Interviewer: The site on this Halobacterial output domain-containing protein from Natronomonas mixes greasy helix and strand side chains with polar and charged neighbours. How does a nanobody cover the former while accommodating the latter?

The target sequence is: MFRTEWSSERPPSLAVVEAVATVTDSEPTKLPLLNDAINTDALDTLFVPEADDQLRVSFVYDGLDITVDGEGSVTVSPVE

The starting nanobody is: QVQLVESGGGLVQAGGSLRLSCAASGRTDDILFLGWFRQAPGKEREIVGAIIWDSDVAYYADSVRGRVTISRDYAQNTVYLQMNSLKPEDTAVYYCAARRPGPDRNPQRPESWDYWGQGTQVTVSS

In silico complex, binder last:
């Protein structure tokens, strides 16, 4: 499990790609396009500083379980 | 334009289950979220959950998390809200809603959503 943060300066779409790059020891440009796993405009629209703290989205990206929540957290875990 | 029609509301005992349907028609390629709101008497309309239209990923309000599931039937262009373990506090009018892309509006607020159905009543008796 790896945990990082999103913020108004680091939107969820960026935070997710950077987190997965860190976990996989990869350059971000070598990862699959995030937009192929989840609509990045939807993700960044949904998670703004004014969002409900309890809001949570989970999806699979690059074979990892990603969770984004309204408290400003991005969590990367192994699938299963 | 997008048209939304809800169905499946009714009376159910506490602990029971109910499935609501929202049939979507029209220009659905122009929406970003499709989801469910509810409004209990004397309370403000609140989000229950939604699906990200082109990614098939759902999100839920904390008050219902673990008890509801949103899914989509592509053949009928219909979104379902499956509600389990219903409680009397779930009693409300449930509305289907859709939202177009728009960077300046909080998607959890009902006023930021563009299309609305007529609502379907869900009543949970104790």
């Amino acid at each position: 499990m790896f945990r990082t943060e999103w913020s108004s300066e680091r939107p969820p779409s960026l935070a997710v790609v950077e987190a997965v790059a860190t976990v996989t020891d990869s350059e971000p440009t070598k990862l699959p396009l995030l937009n192929d796993a989840i609509n990045t405009d939807a993700l960044d629209t949904l998670f703004v500083p004014e969002a409900d703290d309890q809001l949570r989205v989970s999806f699979v990206y690059d074979g990892l379980d990603i969770t984004v929540d309204g408290e400003g957290s991005v969590t990367v875990s192994p699938v299963e | 334009q997008v048209q939304l029609v809800e169905s499946g509301g009714g009376l159910v005992q506490a602990g029971g289950s109910l499935r609501l349907s929202c049939a979507a028609s029209g220009r659905t390629d122009d929406i970003l979220f499709l989801g469910w709101f509810r409004q209990a008497p004397g309370k403000e309309r609140e989000i229950v959950g939604a699906i990200i239209w082109d990614s098939d990923v759902a999100y839920y309000a904390d008050s219902v998390r673990g008890r509801v599931t949103i899914s989509r039937d592509y053949a009928q262009n219909t979104v379902y809200l499956q509600m389990n373990s219903l409680k009397p506090e779930d009693t409300a009018v449930y509305y289907c809603a859709a939202r177009r892309p728009g960077p300046d509006r909080n998607p959890q607020r009902p006023e930021s959503w563009d299309y609305w159905g007529q609502g379907t009543q869900v009543t949970v008796s104790s």

Designer: Every structure and outcome here is computed, and none is measured. Numbering runs sequentially along each chain, without an antibody scheme. Initially, the binder's CDR1 loop meets the target's helical Ala42, Thr45 and Leu46. CDR2 reaches from target Ile38 and Asn39 to the strand at Val57, while CDR3 touches the helix and the loop holding Asp52 and Leu55. Each candidate carries substitutions in the binder and is compared with the reference, the best design so far.

Interviewer: Would changing aspartate 104 to glycine, at a CDR3 position without steady target contact, alter predicted binding?

Designer: Essentially no, so the starting design remains the reference. Gly104 makes no steady contact either, and binder Tyr59 loses its contact with target Val57. The charge at 104 seems dispensable.

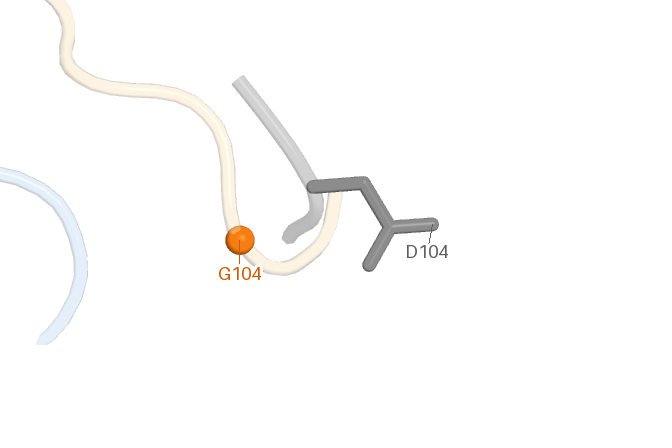
Aspartate 104 to glycine, with the old side chain gray and the new orange; target residues, blue in these close-ups, are too distant to appear. Only one of the repeated predictions is pictured each time, with dashes for its possible hydrogen bonds; some don't hold up in repeat predictions, and the text doesn't count them.

Interviewer: Take alanine 58 to proline in CDR2, with aspartate 104 to glycine and tryptophan 113 to phenylalanine in CDR3. None of the original residues steadily touches the target. Is predicted binding less or more avid?

Designer: More avid, and this becomes the reference. Pro58 only grazes target Arg56 and the other two stay clear, so contacts hardly explain the gain. Loop shape might.

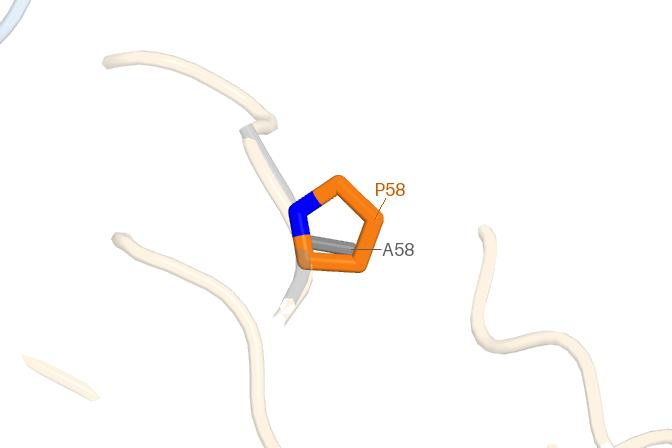
Alanine 58 to proline, with no target residue near enough to draw.

Interviewer: Binder Ser55 touches target Ile38 and hydrogen-bonds to the Asn39 backbone. Tyr59 lies against target Leu46, Leu55 and Val57, and Pro107 against Thr45 and Leu46. Is predicted binding impaired by serine 55 to tryptophan, tyrosine 59 to methionine and proline 107 to valine?

Designer: Yes, severely, and no reliable pose emerges. Added bulk, a lost aromatic ring or a loosened CDR3 could each be responsible.

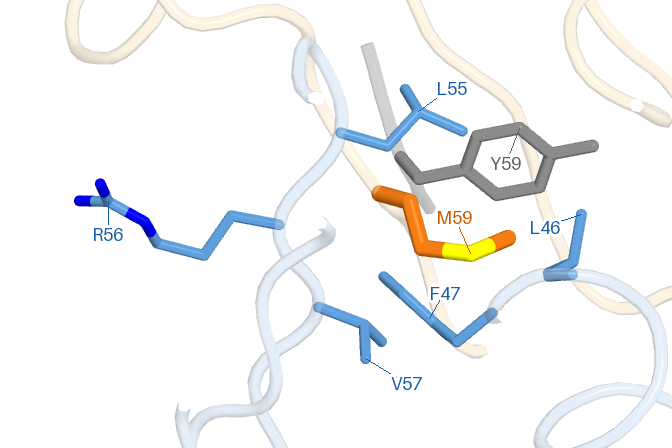
Tyrosine 59 to methionine, near target Leu46, Leu55 and Val57.

Interviewer: Consider aspartate 29 to serine, aspartate 54 to serine and proline 58 to alanine. Asp29 in CDR1 lacks steady contact, Asp54 rests on and hydrogen-bonds to target Asn39, and Pro58 grazes target Arg56. Tell me if these compromise predicted binding.

Designer: They do, so the reference stands. Ser54 keeps the hydrogen bond but loses the packing, Ala58 still grazes Arg56, and Ser29 stays clear. Those small differences leave the cause uncertain.

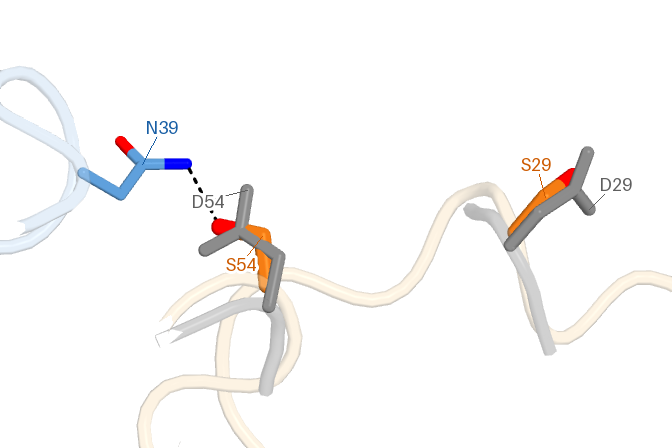
Aspartate 54 to serine and aspartate 29 to serine, with target Asn39.

Interviewer: Now combine aspartate 54 to serine and proline 58 to alanine with arginine 99 to leucine. Arg99 in CDR3 just brushes target Thr45. Would the candidate bind differently?

Designer: Yes, more strongly in the prediction, and all three enter the reference. Ser54 hydrogen-bonds to target Asn39, Ala58 grazes target Arg56 and Val57, and Leu99 makes no steady contact. Two substitutions are shared with the previous candidate, so the difference points to gaining Leu99, retaining Asp29, or both.

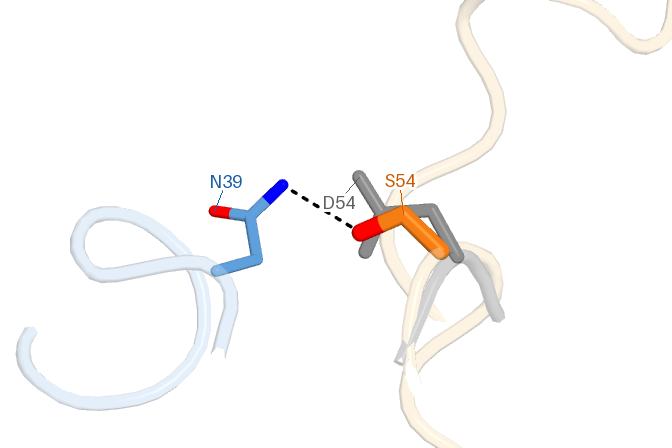
Aspartate 54 to serine, beside target Asn39.

Interviewer: Binder Phe33 covers target Ala42, Thr45 and Leu46, Arg100 has no steady partner, and Gln108 leans on target Leu55. With phenylalanine 33 to leucine, arginine 100 to proline and glutamine 108 to asparagine, is predicted binding weaker or stronger?

Designer: Much weaker, with no dependable placement. Leucine may cover the helix less fully than a flat ring, though a constrained CDR3 backbone or the shorter amide could also matter.

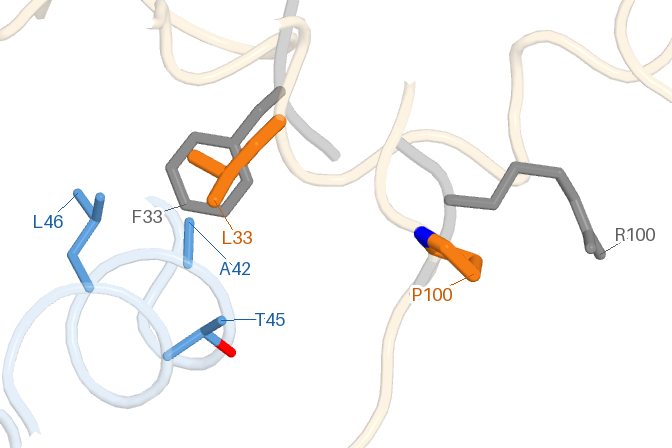
Phenylalanine 33 to leucine and arginine 100 to proline, with target Ala42, Thr45 and Leu46.

Interviewer: Is predicted binding impaired by aspartate 29 to serine, serine 54 to aspartate and glutamine 108 to leucine? Asp29 is clear of the target, Ser54 hydrogen-bonds to its Asn39, and Gln108 meets its Leu55.

Designer: Yes, greatly. Yet Asp54 regains packing on Asn39 and keeps the hydrogen bond, Leu108 still meets Leu55, and Ser29 stays clear. Binder Tyr59 loses target Val57, but that happened harmlessly before. The contacts don't account for this drop.

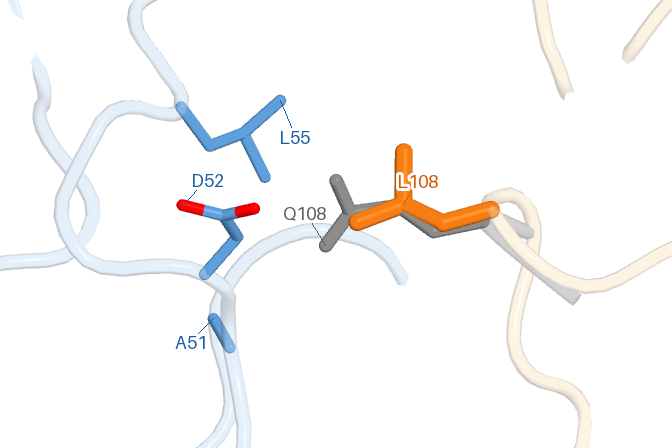
Glutamine 108 to leucine, near target Ala51, Asp52 and Leu55.

Interviewer: Binder Leu32 touches target Ala42, Ile52 bridges Ile38 and Ala42, and Ser55 meets Ile38 and the Asn39 backbone. Tell me if leucine 32 to methionine, isoleucine 52 to arginine and serine 55 to aspartate compromise predicted binding.

Designer: Badly, and the model cannot settle on a complex. Two new charges next to a greasy patch would be costly to strip of water, which is one plausible cause.

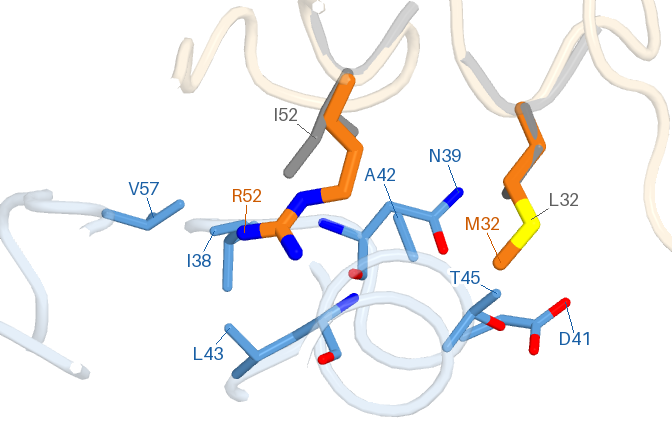
Leucine 32 to methionine and isoleucine 52 to arginine, laid onto the earlier pose near target Ile38, Asn39 and Ala42.

Interviewer: Would serine 54 to proline alone change anything, given that serine's hydrogen bond to target Asn39?

Designer: Yes, predicted binding is stronger, making this the reference. Pro54 has no steady target contact, and binder Ser55 loses both Ile38 and its hydrogen bond to the Asn39 backbone. Since contacts only disappear, I infer that proline may hold CDR2 in a useful shape.

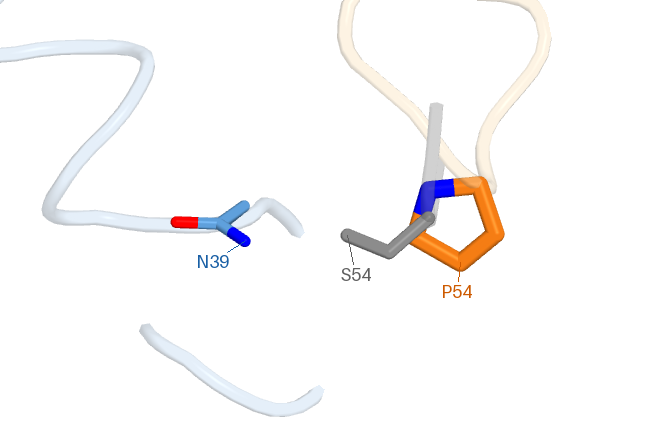
Serine 54 to proline, beside target Asn39.

Interviewer: Take isoleucine 52 to serine, tyrosine 59 to threonine and glutamine 108 to tyrosine. Ile52 contacts target Ile38 and Ala42, Tyr59 contacts Leu46 and Leu55, and Gln108 also reaches Leu55. Is modelled binding less or more avid?

Designer: Far less, and the pose is uncertain. Two small polar residues probably leave hydrophobic surface uncovered, and Tyr108 might add crowding.

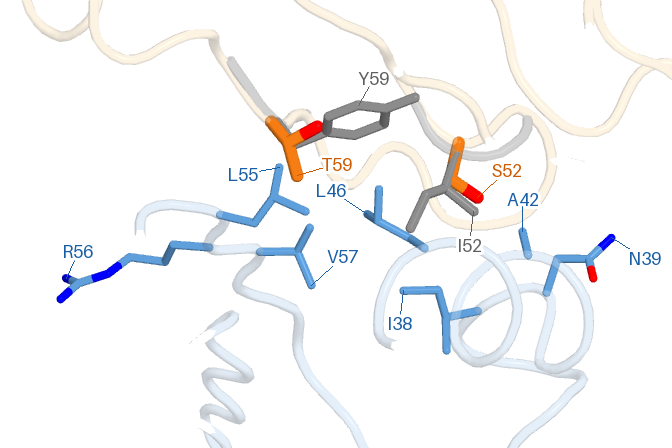
Isoleucine 52 to serine and tyrosine 59 to threonine, laid onto the earlier pose near target Ile38, Ala42, Leu46 and Leu55.

Interviewer: Is predicted binding impaired by isoleucine 52 to threonine, valine 57 to tryptophan and alanine 58 to leucine? Ile52 sits on target Ile38 and Ala42, binder Val57 meets Ile38 and the target's own Val57, and Ala58 skims that strand.

Designer: Yes, heavily, leaving no trustworthy pose. Threonine keeps isoleucine's branching but is smaller and more polar, while the two enlarged residues may crowd the strand.

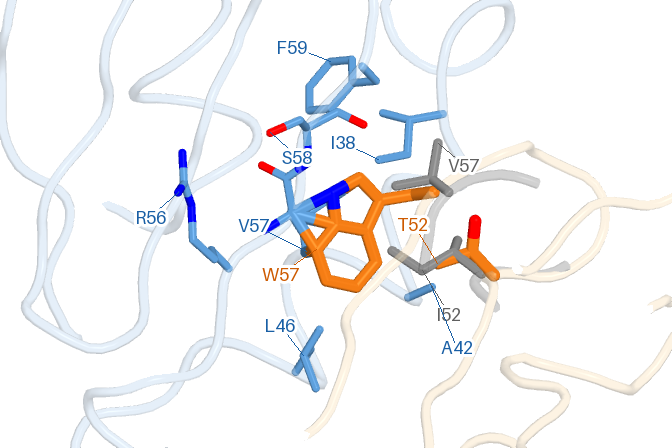
Valine 57 to tryptophan and isoleucine 52 to threonine, near target Ile38, Ala42 and Val57.

Interviewer: Consider valine 57 to leucine, tyrosine 59 to valine and arginine 105 to histidine. The valine touches target Ile38 and Val57, the tyrosine Leu46 and Leu55, and the arginine only skims Thr45. Tell me if predicted binding is compromised.

Designer: It is, greatly, despite added contacts. Leu57 also reaches target Phe59, Val59 adds target Val57, and His105 still skims Thr45. Binder Ile47 meets target Leu55, and binder Tyr60 and Asp62 form backbone hydrogen bonds with target Arg56 and Gln54. However, binder Arg65 loses its bond to the Gln54 backbone. The interface may be shifting into a poorer fit.

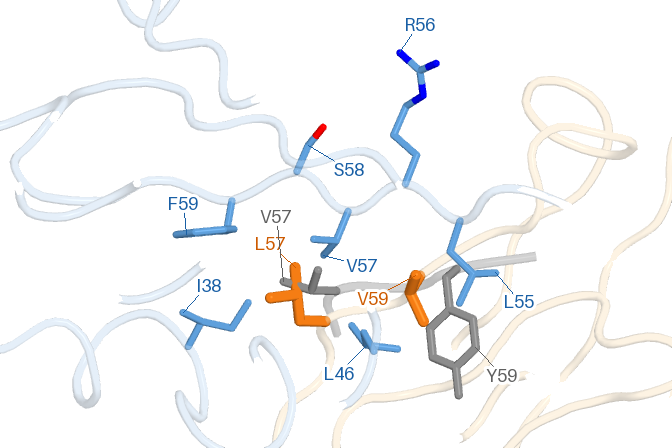
Valine 57 to leucine and tyrosine 59 to valine, near target Ile38, Leu46, Leu55, Val57 and Phe59.

Interviewer: Would phenylalanine 33 to proline, glutamine 108 to leucine and proline 110 to alanine alter binding? Phe33 covers the target helix, Gln108 touches target Leu55, and Pro110 has no steady contact.

Designer: Yes, it is predicted to be much weaker, without a convincing pose. Moving prolines could reshape both loops, besides removing the ring from the helix.

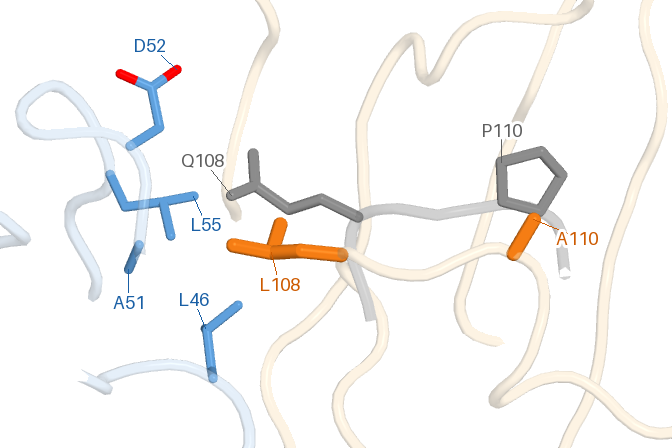
Glutamine 108 to leucine and proline 110 to alanine, laid onto the earlier pose near target Leu46, Asp52 and Leu55.

Interviewer: Tyr59 rests on target Leu46 and Leu55, Arg105 brushes Thr45, and Gln108 meets Leu55. Does predicted binding fall or rise with tyrosine 59 to asparagine, arginine 105 to glutamine and glutamine 108 to leucine?

Designer: It falls sharply, and the binder has no clear placement. A small amide seems a poor partner for two leucines, though its effect isn't isolated.

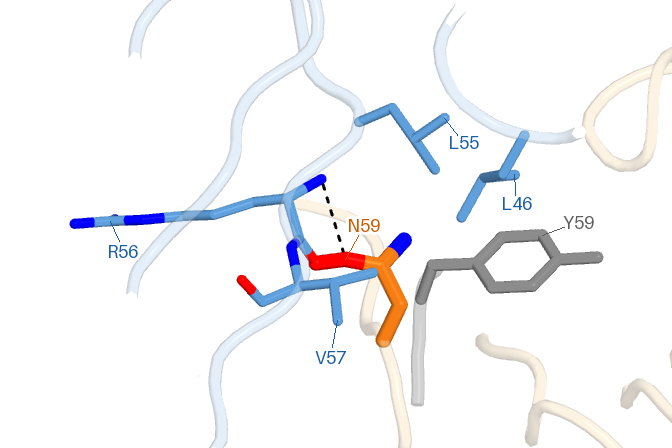
Tyrosine 59 to asparagine, near target Leu46, Leu55 and Val57.

Interviewer: Is predicted binding impaired by leucine 32 to valine alone, where the leucine rests on target Ala42?

Designer: Yes, severely. Val32 merely grazes target Asn39 and Ala42, and binder Ile52 loses Ala42 too. Alanine protrudes so little that its partner probably needs leucine's reach.

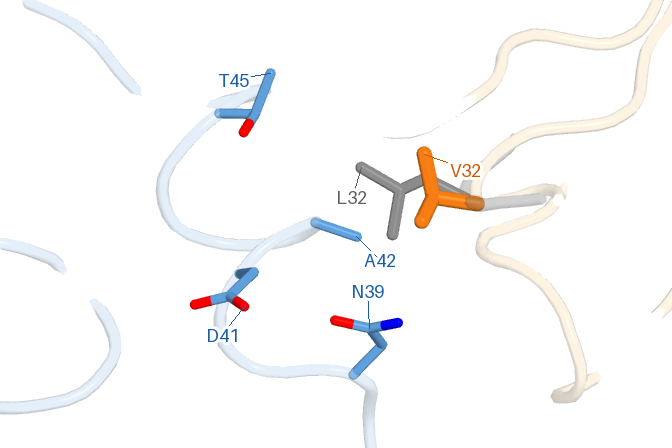
Leucine 32 to valine, near target Asn39, Asp41, Ala42 and Thr45.

Interviewer: Take phenylalanine 33 to leucine, leucine 34 to methionine and glutamine 108 to leucine. Phe33 spans target Ala42, Thr45 and Leu46, Leu34 lacks steady contact, and Gln108 touches target Leu55. Tell me if predicted binding is compromised.

Designer: It is, badly, and no pose is credible. Replacements at 33 and 108 keep accompanying large losses, but always alongside other substitutions, so neither takes sole blame.

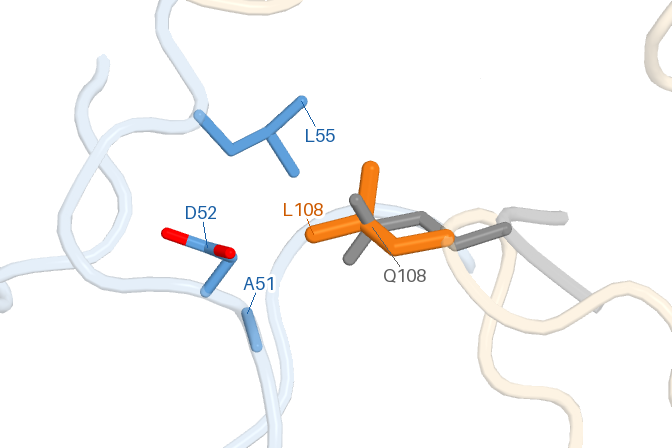
Glutamine 108 to leucine, beside target Ala51, Asp52 and Leu55.

Interviewer: Would tyrosine 59 to valine by itself change binding, with that ring lying on target Leu46 and Leu55?

Designer: Yes, predicted binding is far weaker. Val59 touches both leucines and target Val57, binder Ile52 gains Leu46, and the backbone bonds from binder Tyr60 and Asp62 reappear. But binder Val57 loses target Ile38 and Val57, and Arg65 loses its hydrogen bond. The tyrosine's bulk may set the spacing that lets its neighbours fit.

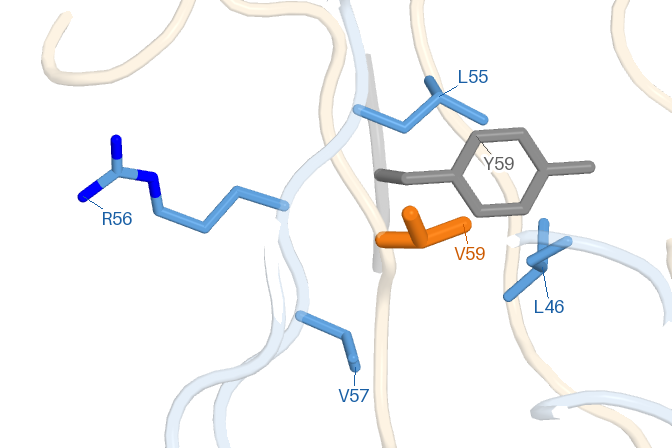
Tyrosine 59 to valine, near target Leu46, Leu55, Arg56 and Val57.

Interviewer: Which design comes out best overall?

Designer: The candidate that introduces Pro54. Relative to the start, it carries aspartate 54 to proline, arginine 99 to leucine, aspartate 104 to glycine and tryptophan 113 to phenylalanine. Its modelled interface is confident and its predicted binding far better, although none of those four residues steadily touches the target.

Its sequence is: QVQLVESGGGLVQAGGSLRLSCAASGRTDDILFLGWFRQAPGKEREIVGAIIWPSDVAYYADSVRGRVTISRDYAQNTVYLQMNSLKPEDTAVYYCAALRPGPGRNPQRPESFDYWGQGTQVTVSS

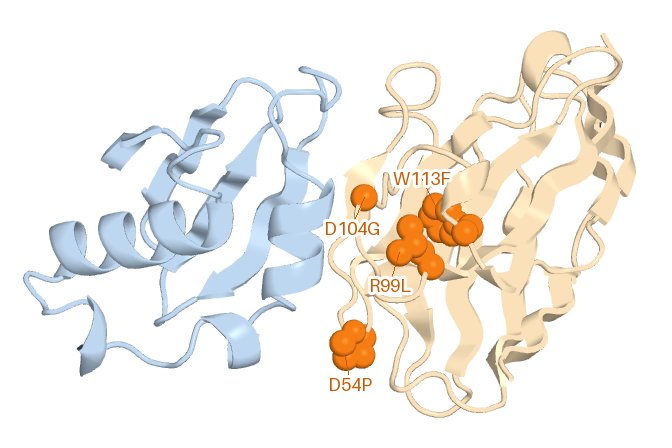
The final complex, with the target pale blue, the binder pale orange and side chains differing from the start as orange spheres.

Interviewer: So what does this target want from a binder?

Designer: The predictions favor close hydrophobic coverage. Single substitutions support leucine's reach at binder position 32, against target Ala42, and a large ring like tyrosine's at 59, against Leu46 and Leu55. Less directly, they favor aromatic Phe33 and compact Pro107 on the helix, aliphatic Ile52 and Val57 around target Ile38, and Gln108 beside target Leu55. Framework Asp62 and Arg65 meet target Gln54, the arginine hydrogen-bonding to its backbone. At binder position 54, proline is preferred to a serine that bonds with Asn39.

The predictions argue against shrinking the main hydrophobic side chains and, more tentatively, against adding charge or much bulk around target Ile38. Extra contacts alone are no reason to expect stronger binding.